# Side-chain replacements in a nanobody against a Rhodobacterales histidine kinase

The target is a histidine kinase from Rhodobacterales, possibly a single domain of it.

Target sequence: MIDWNQVDELRSDMGDAFGEVVEVFLQEVDDALLRLSQQEVGPDMAADLHFLKGAALNLGFSSFAALCAEGETLANDGRAEQINLARVLGSYRDSRDAFLSGLARRAA

Starting nanobody, numbered sequentially along the chain: ELQLVESGGGLVQAGGSLTVSCAASGRGFSLSVLGWSRQAPGKERELVAVIDHGGSTNYADTVKGRFTISRDNAKNTLYLQMNSLKPEDTAMYYCAARYFWRVDYLYWGQGTQVTVSG

Structure prediction before any mutation:
Amino acid sequence: MIDWNQVDELRSDMGDAFGEVVEVFLQEVDDALLRLSQQEVGPDMAADLHFLKGAALNLGFSSFAALCAEGETLANDGRAEQINLARVLGSYRDSRDAFLSGLARRAA
Amino acid sequence: ELQLVESGGGLVQAGGSLTVSCAASGRGFSLSVLGWSRQAPGKERELVAVIDHGGSTNYADTVKGRFTISRDNAKNTLYLQMNSLKPEDTAMYYCAARYFWRVDYLYWGQGTQVTVSG
């Protein structure tokens, strides 16, 4: 679900700025998911799913990234109706909760 | 989100040097990939120098060896040192920023004019 090696590497690279990374990243993803949920089903969903995939990989949200990649492919192939948006949204919520809980334990 | 303001532009003779600065306010300077773009009249905007959030730099071939990009995260300021200036460097210079997980630059300043005469 979370690639903690990737997260630890990012934390090391960002130092004191890591908390700000988490805050800004989560807001950016929330905004993109809101847009995606309000869009008409179609190929235009591919742009938001592409962004979400790339952003998720940067923060080690590996399960969520895989679902975004799957959805991006479907949108680009003209099969956007097959995108399970509820599953994408649920994976993010579960990953965010695991991420925030894991950060609290690793900071303690 | 970031707000960016450039300064330090002006008129300089060919072969001269100039430093332009970009002051940032708001959130996320330290997590940003920062860049300088320029636009001469009738030309498309050209990205000439980039510095990532870790300090690694990249330059367009047209300025390599003459321009140096640097950042000061404590002061939320981006710099471009321009040496051996040529008339072809005459342009409006824009500061740009994107969070490192984005591909497109979302934050832009209003620009500072650099004019190289001679």

All structures and binding outcomes described here are computed predictions, not measurements.

## Round 1: Tyr99 to His and Arg102 to Leu

Two replacements are made in the binder's CDR3 loop. Tyr99 rests against the target's Val24 and Glu28, while Arg102 forms a salt bridge with Glu28, touches Phe51 and lies near the like-charged Arg35.

With His99 and Leu102 in place, the nanobody is predicted to bind worse, and the starting design remains the incumbent, the best so far. The variant has no reliable bound structure. Loss of the tyrosine's packing, the salt bridge or both could be responsible.

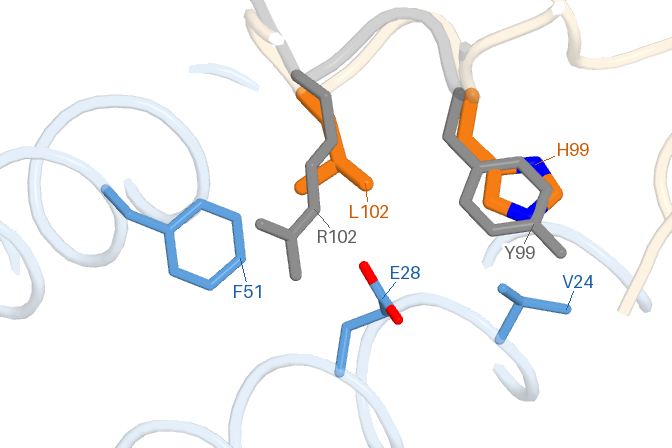
Tyr99 to His and Arg102 to Leu are laid onto the earlier pose, with old side chains gray, new ones orange and target Val24, Glu28 and Phe51 blue. Here and below, any dashes link polar atoms that lie close in one sampled model; the text follows the consensus of the predictions, so the two can differ.

## Round 2: Tyr99 to Leu

The binder's Tyr99, which lies against target Val24 and Glu28, now changes alone to leucine.

The takeaway for this replacement is that predicted binding deteriorates, so the incumbent stays. The new contacts cannot be assigned with confidence. Hydrophobic character alone seems insufficient here, perhaps because tyrosine's flat ring and polar tip better suit a partly charged surface.

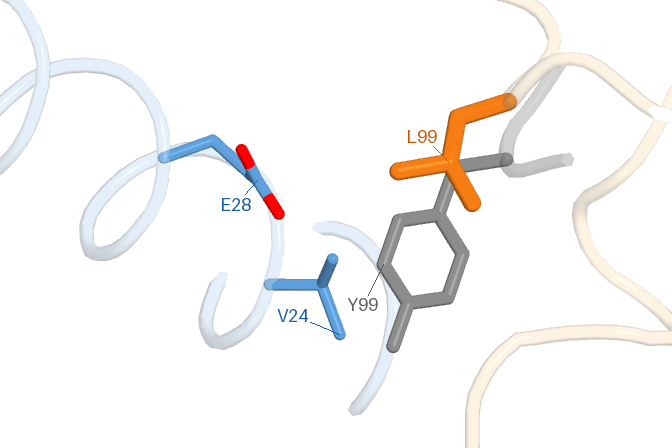
Tyr99 to Leu is shown beside target Val24 and Glu28.

## Round 3: Leu31 to Ile

In CDR1, Leu31 touches the target's Glu20, Val21 and Val24. Its replacement, isoleucine, has the same size but branches closer to the backbone.

Swapped into the incumbent, Ile31 boosts predicted binding and is carried forward. It keeps the old contacts and adds target Met14, while the binder's Phe100 gains contact with target Leu59. The altered shape probably fits this largely nonpolar helical surface more closely.

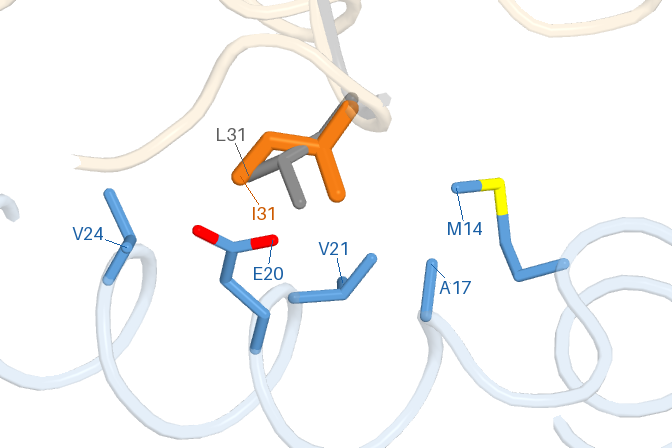
Leu31 to Ile is shown with target Met14, Ala17, Glu20, Val21 and Val24.

## Round 4: Arg27 to Tyr

Tyrosine replaces Arg27 of CDR1, which lies along target Glu20, Glu23 and Val24 and makes a salt bridge with Glu23.

With Tyr27 in place, the nanobody is expected to bind far worse, and arginine is retained. No dependable arrangement of the complex emerges. A flexible, positively charged side chain plausibly complements this acidic stretch of helix in a way that a neutral ring cannot.

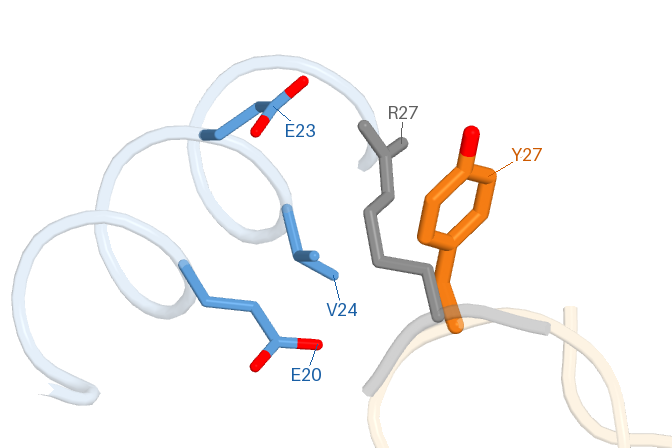
Arg27 to Tyr appears beside target Glu20, Glu23 and Val24.

## Round 5: Ile31 to Thr

The binder's Ile31, in contact with target Met14, Glu20, Val21 and Val24, becomes threonine.

The result is a steep deterioration in predicted binding, so Ile31 stays. Where the variant would sit is uncertain. Threonine branches as isoleucine does but is smaller and carries a hydroxyl, which suggests that branching helps only when there is enough nonpolar bulk.

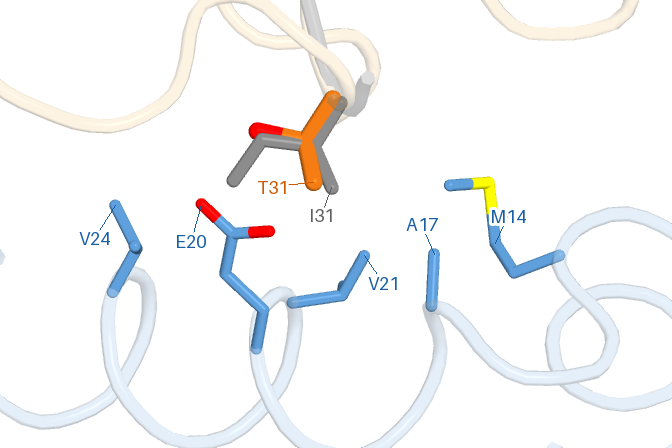
Ile31 to Thr appears among target Met14, Ala17, Glu20, Val21 and Val24.

## Round 6: Trp101 to Met

Methionine replaces Trp101 of CDR3. The tryptophan nestles among target Val24, Phe25, Phe51, Ala55 and Asn58 and forms a hydrogen bond with Glu28.

Introduced into the incumbent, Met101 severely impairs modelled binding and is dropped. The variant cannot be placed reliably on the target. Although hydrophobic, methionine lacks both the broad indole face and its hydrogen-bond donor, and either may matter.

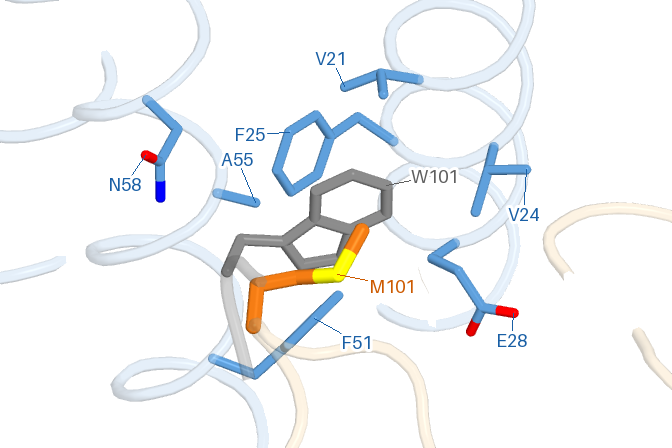
Trp101 to Met is shown with target residues including Phe25, Glu28, Phe51 and Ala55.

## Round 7: Phe100 to Ile and Trp101 to Val

Adjacent aromatic residues of CDR3 become branched aliphatic ones. Phe100 touches target Leu10, Val21, Asn58 and Leu59, and Trp101 occupies the neighboring patch around Phe25 and Phe51, bonded to Glu28.

With Ile100 and Val101 in place, the nanobody is predicted to bind far worse, and the incumbent stands. No trustworthy bound structure results. The smaller side chains probably leave the surface between the helices underfilled, though their separate effects are unknown.

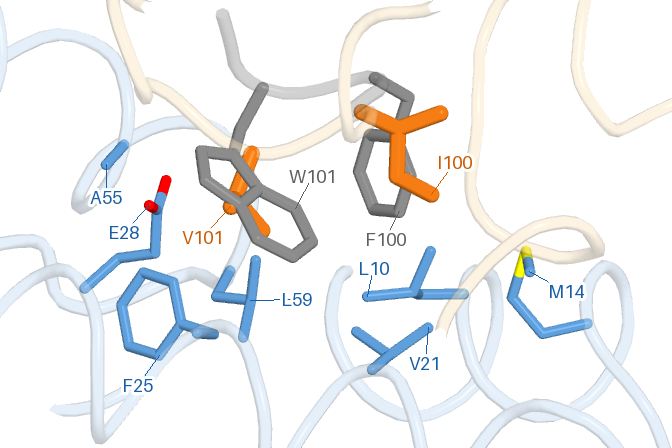
Phe100 to Ile and Trp101 to Val are laid onto the earlier pose near target Leu10, Val21, Phe25, Glu28 and Leu59.

## Round 8: Val103 to Glu

Val103 of CDR3, which has no lasting contact with the target, is replaced by glutamate.

The upshot is that predicted binding improves, and this variant becomes the incumbent. Glu103 forms a hydrogen bond with the target's His50. The longer side chain and its carboxylate apparently reach a polar partner unavailable to valine.

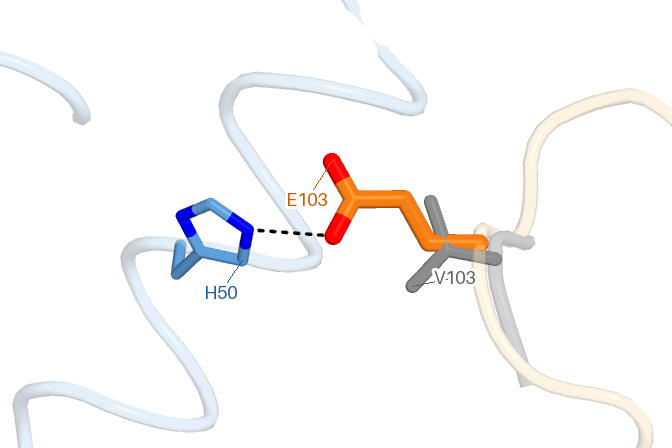
Val103 to Glu is shown beside target His50.

## Round 9: Ser30 to Tyr and His53 to Asn

Ser30 of CDR1, which only grazes target Met14, Ala17 and Glu20, becomes tyrosine. His53 of CDR2, which leans on Met14, becomes asparagine.

Swapped in together, these replacements greatly impair computed binding, and neither is kept. Tyr30 settles against target Ala17, but Asn53 scarcely reaches Met14. The binder's Ile31 also loses contact with target Glu20, and its Trp101 with target Val21. The bulky tyrosine may displace the loops, the loss of histidine may uncover Met14, or both may contribute.

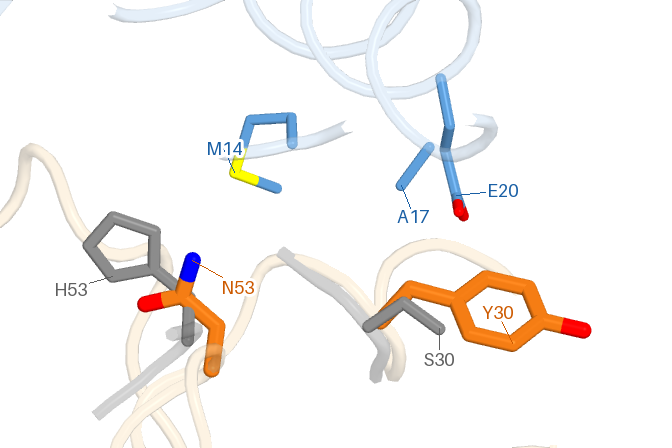
Ser30 to Tyr and His53 to Asn appear with target Met14, Ala17 and Glu20.

## Round 10: Phe100 to Lys and Glu103 to Asp

In the incumbent, Phe100 rests on target Leu10 and Val21, and Glu103 hydrogen-bonds to target His50. They become lysine and aspartate, respectively.

With both in place, the nanobody is expected to bind far worse, leaving the incumbent unchanged. Lys100 forms a salt bridge with target Asp13, and binder Ser30 gains a hydrogen bond to target Glu20. However, Asp103 only brushes His50, and binder Trp101 loses its bond to target Glu28. The new polar contacts seemingly cannot offset the combined cost of removing the ring and shortening the acid.

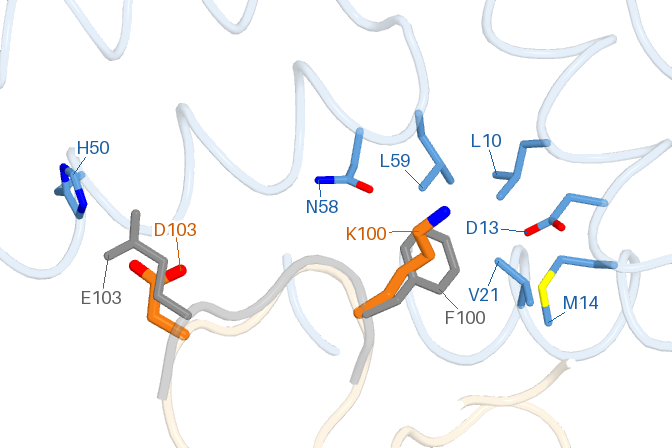
Phe100 to Lys and Glu103 to Asp are shown with target residues including Leu10, Asp13, Val21 and His50.

## Round 11: Trp101 to His

Histidine replaces the binder's Trp101, which here contacts target Val21, Val24, Phe25, Phe51, Ala55 and Asn58 and hydrogen-bonds to Glu28.

The takeaway is that modelled binding deteriorates sharply, so tryptophan stays. The variant's position on the target is unresolved. Because histidine is also aromatic and can donate a hydrogen bond, the size and hydrophobicity of the indole are likely to be important.

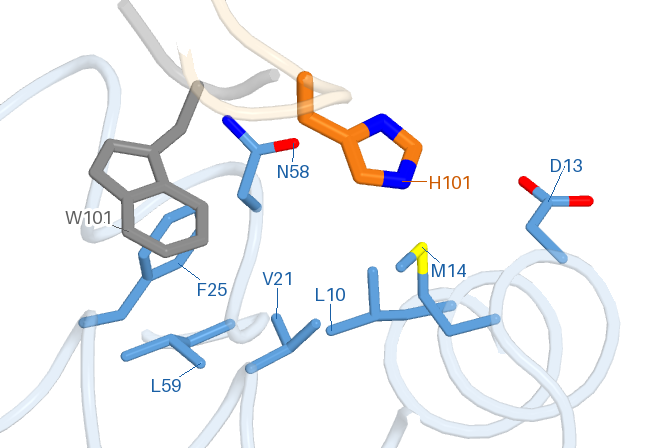
Trp101 to His appears with target residues including Val21, Phe25, Asn58 and Leu59.

## Round 12: Ser30 to Ala and Leu106 to Gln

The binder's Ser30, in glancing contact with target Met14, Ala17 and Glu20, becomes alanine. Leu106 of CDR3, with no persistent target contact, becomes glutamine.

Brought into the incumbent, the pair boosts predicted binding, and both replacements are carried forward. Ala30 skims the same residues as serine, and Gln106 just reaches target Glu28. These faint contacts do not explain the gain, and neither replacement can be credited alone.

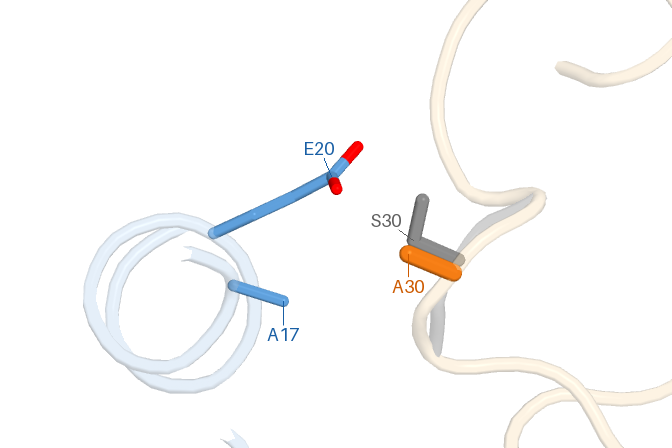
Ser30 to Ala is shown beside target Ala17 and Glu20.

## Round 13: Trp101 to Asn

The binder's Trp101, seated against target Val24, Phe25, Phe51, Ala55 and Asn58 and bonded to Glu28, changes to asparagine.

With Asn101 in place, the nanobody is computed to bind far worse, and the incumbent holds. The bound geometry is too uncertain to interpret. As with histidine, a hydrogen-bond donor without the large nonpolar surface appears inadequate.

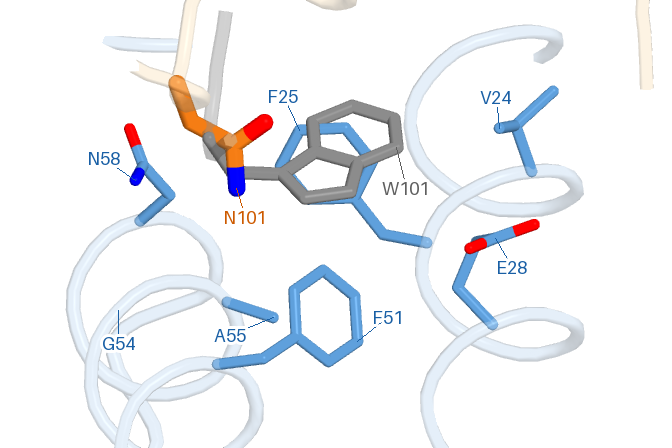
Trp101 to Asn appears with target residues including Val24, Phe25, Glu28 and Phe51.

## Round 14: Phe100 to Pro

Proline replaces the binder's Phe100, which lies against target Leu10, Val21, Asn58 and Leu59.

The outcome is a large deterioration in predicted binding, and Phe100 is retained. Pro100 touches target Met14 instead, while binder Ile31 loses that contact. The binder's Arg27 shifts its packing from target Glu20 to Glu23 and gives up a hydrogen bond to Gln27. Removing the ring and constraining the backbone probably disturbs the seating of both loops.

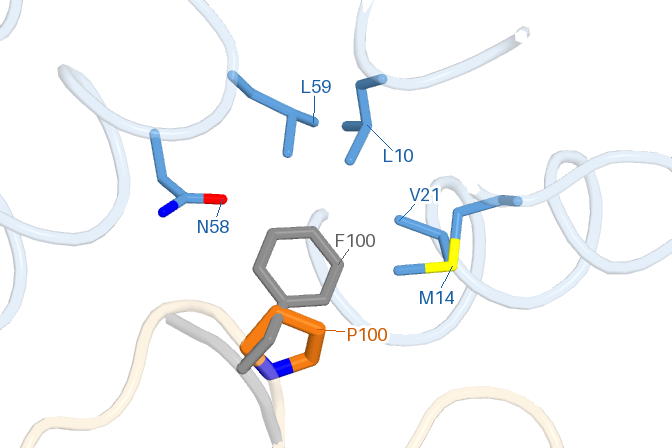
Phe100 to Pro is shown with target Leu10, Met14, Val21, Asn58 and Leu59.

## Round 15: Val33 to Ile

Val33 of CDR1 makes no sustained contact with the target and is enlarged to isoleucine.

Swapped into the incumbent, Ile33 leaves predicted binding essentially unaltered and is not adopted. It also stays clear of the target, which is presumably why this conservative replacement matters so little.

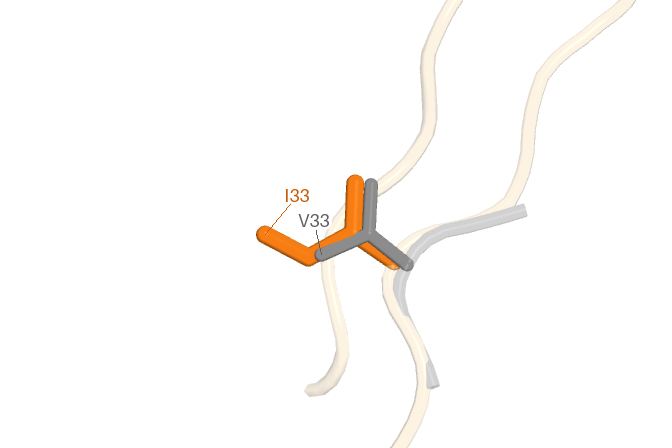
Val33 to Ile is shown with no target residue close enough to draw.

## Round 16: Ala30 to Tyr and Phe100 to Leu

The binder's Ala30, lightly touching target Met14, Ala17 and Glu20, becomes tyrosine. Its Phe100, set against target Leu10, Val21, Asn58 and Leu59, becomes leucine.

With this pair in place, the nanobody is predicted to bind far worse, and the incumbent remains. Tyr30 makes only the same marginal contacts, Leu100 trades the phenylalanine's partners for target Met14, and binder Arg27 no longer rests on target Glu20. The contacts point toward the missing ring, but Tyr30 also features in the poor result of round 9 and may share the cost.

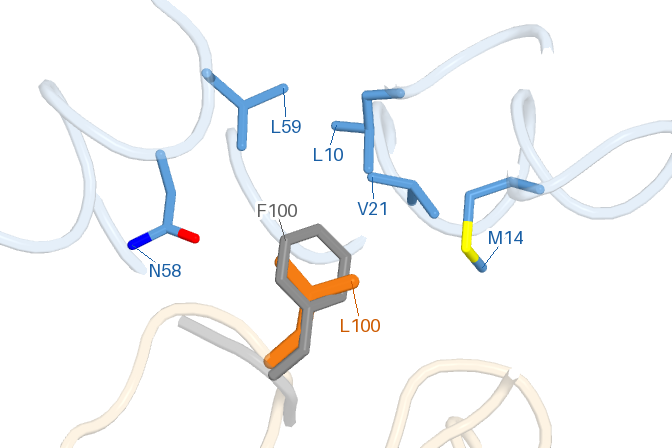
Phe100 to Leu appears with target Leu10, Met14, Val21, Asn58 and Leu59.

## The final design and what the target favors

The best design is the incumbent from round 12, carrying Ser30 to Ala, Leu31 to Ile, Val103 to Glu and Leu106 to Gln. It is predicted to bind far better than the start, and its interface is modelled with confidence.

Final sequence: ELQLVESGGGLVQAGGSLTVSCAASGRGFAISVLGWSRQAPGKERELVAVIDHGGSTNYADTVKGRFTISRDNAKNTLYLQMNSLKPEDTAMYYCAARYFWREDYQYWGQGTQVTVSG

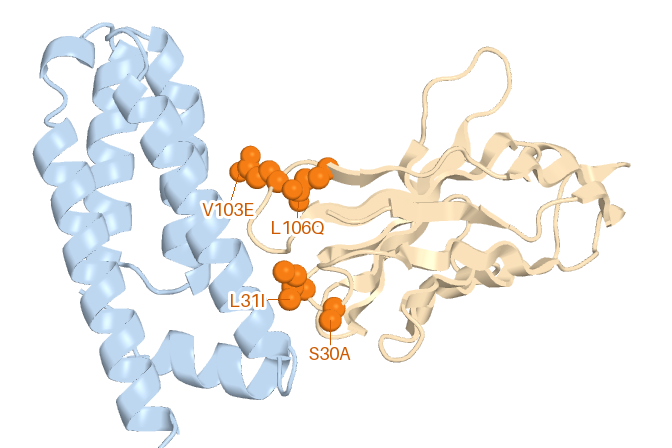
The whole final complex shows the target in pale blue and the binder in pale orange, with side chains that differ from the start as orange spheres.

The predictions favor large aromatic side chains at the center of the interface. The binder's Phe100 covers target Leu10, Val21, Asn58 and Leu59, while its Trp101 fills the patch around target Phe25 and Phe51 and bonds to Glu28. Beside them, binder position 31 is best served by isoleucine, ahead of leucine and well ahead of threonine, and position 99 by tyrosine rather than leucine.

Around this core, the predictions favor polar complementarity: arginine at binder position 27 along the target's Glu20 to Gln27 stretch, and glutamate at 103 to reach target His50. The final model also retains a backbone hydrogen bond from Gly28 to target Glu20, packing of His53 against target Met14 and a salt bridge from Arg102 to target Glu28, although none is tested alone.

The replacements to avoid, on these predictions, are those that shrink the aromatic core, make the nonpolar contacts more polar or exchange Arg27 for a neutral ring. Bulk at binder position 30 is also suspect, though that evidence comes only from paired replacements.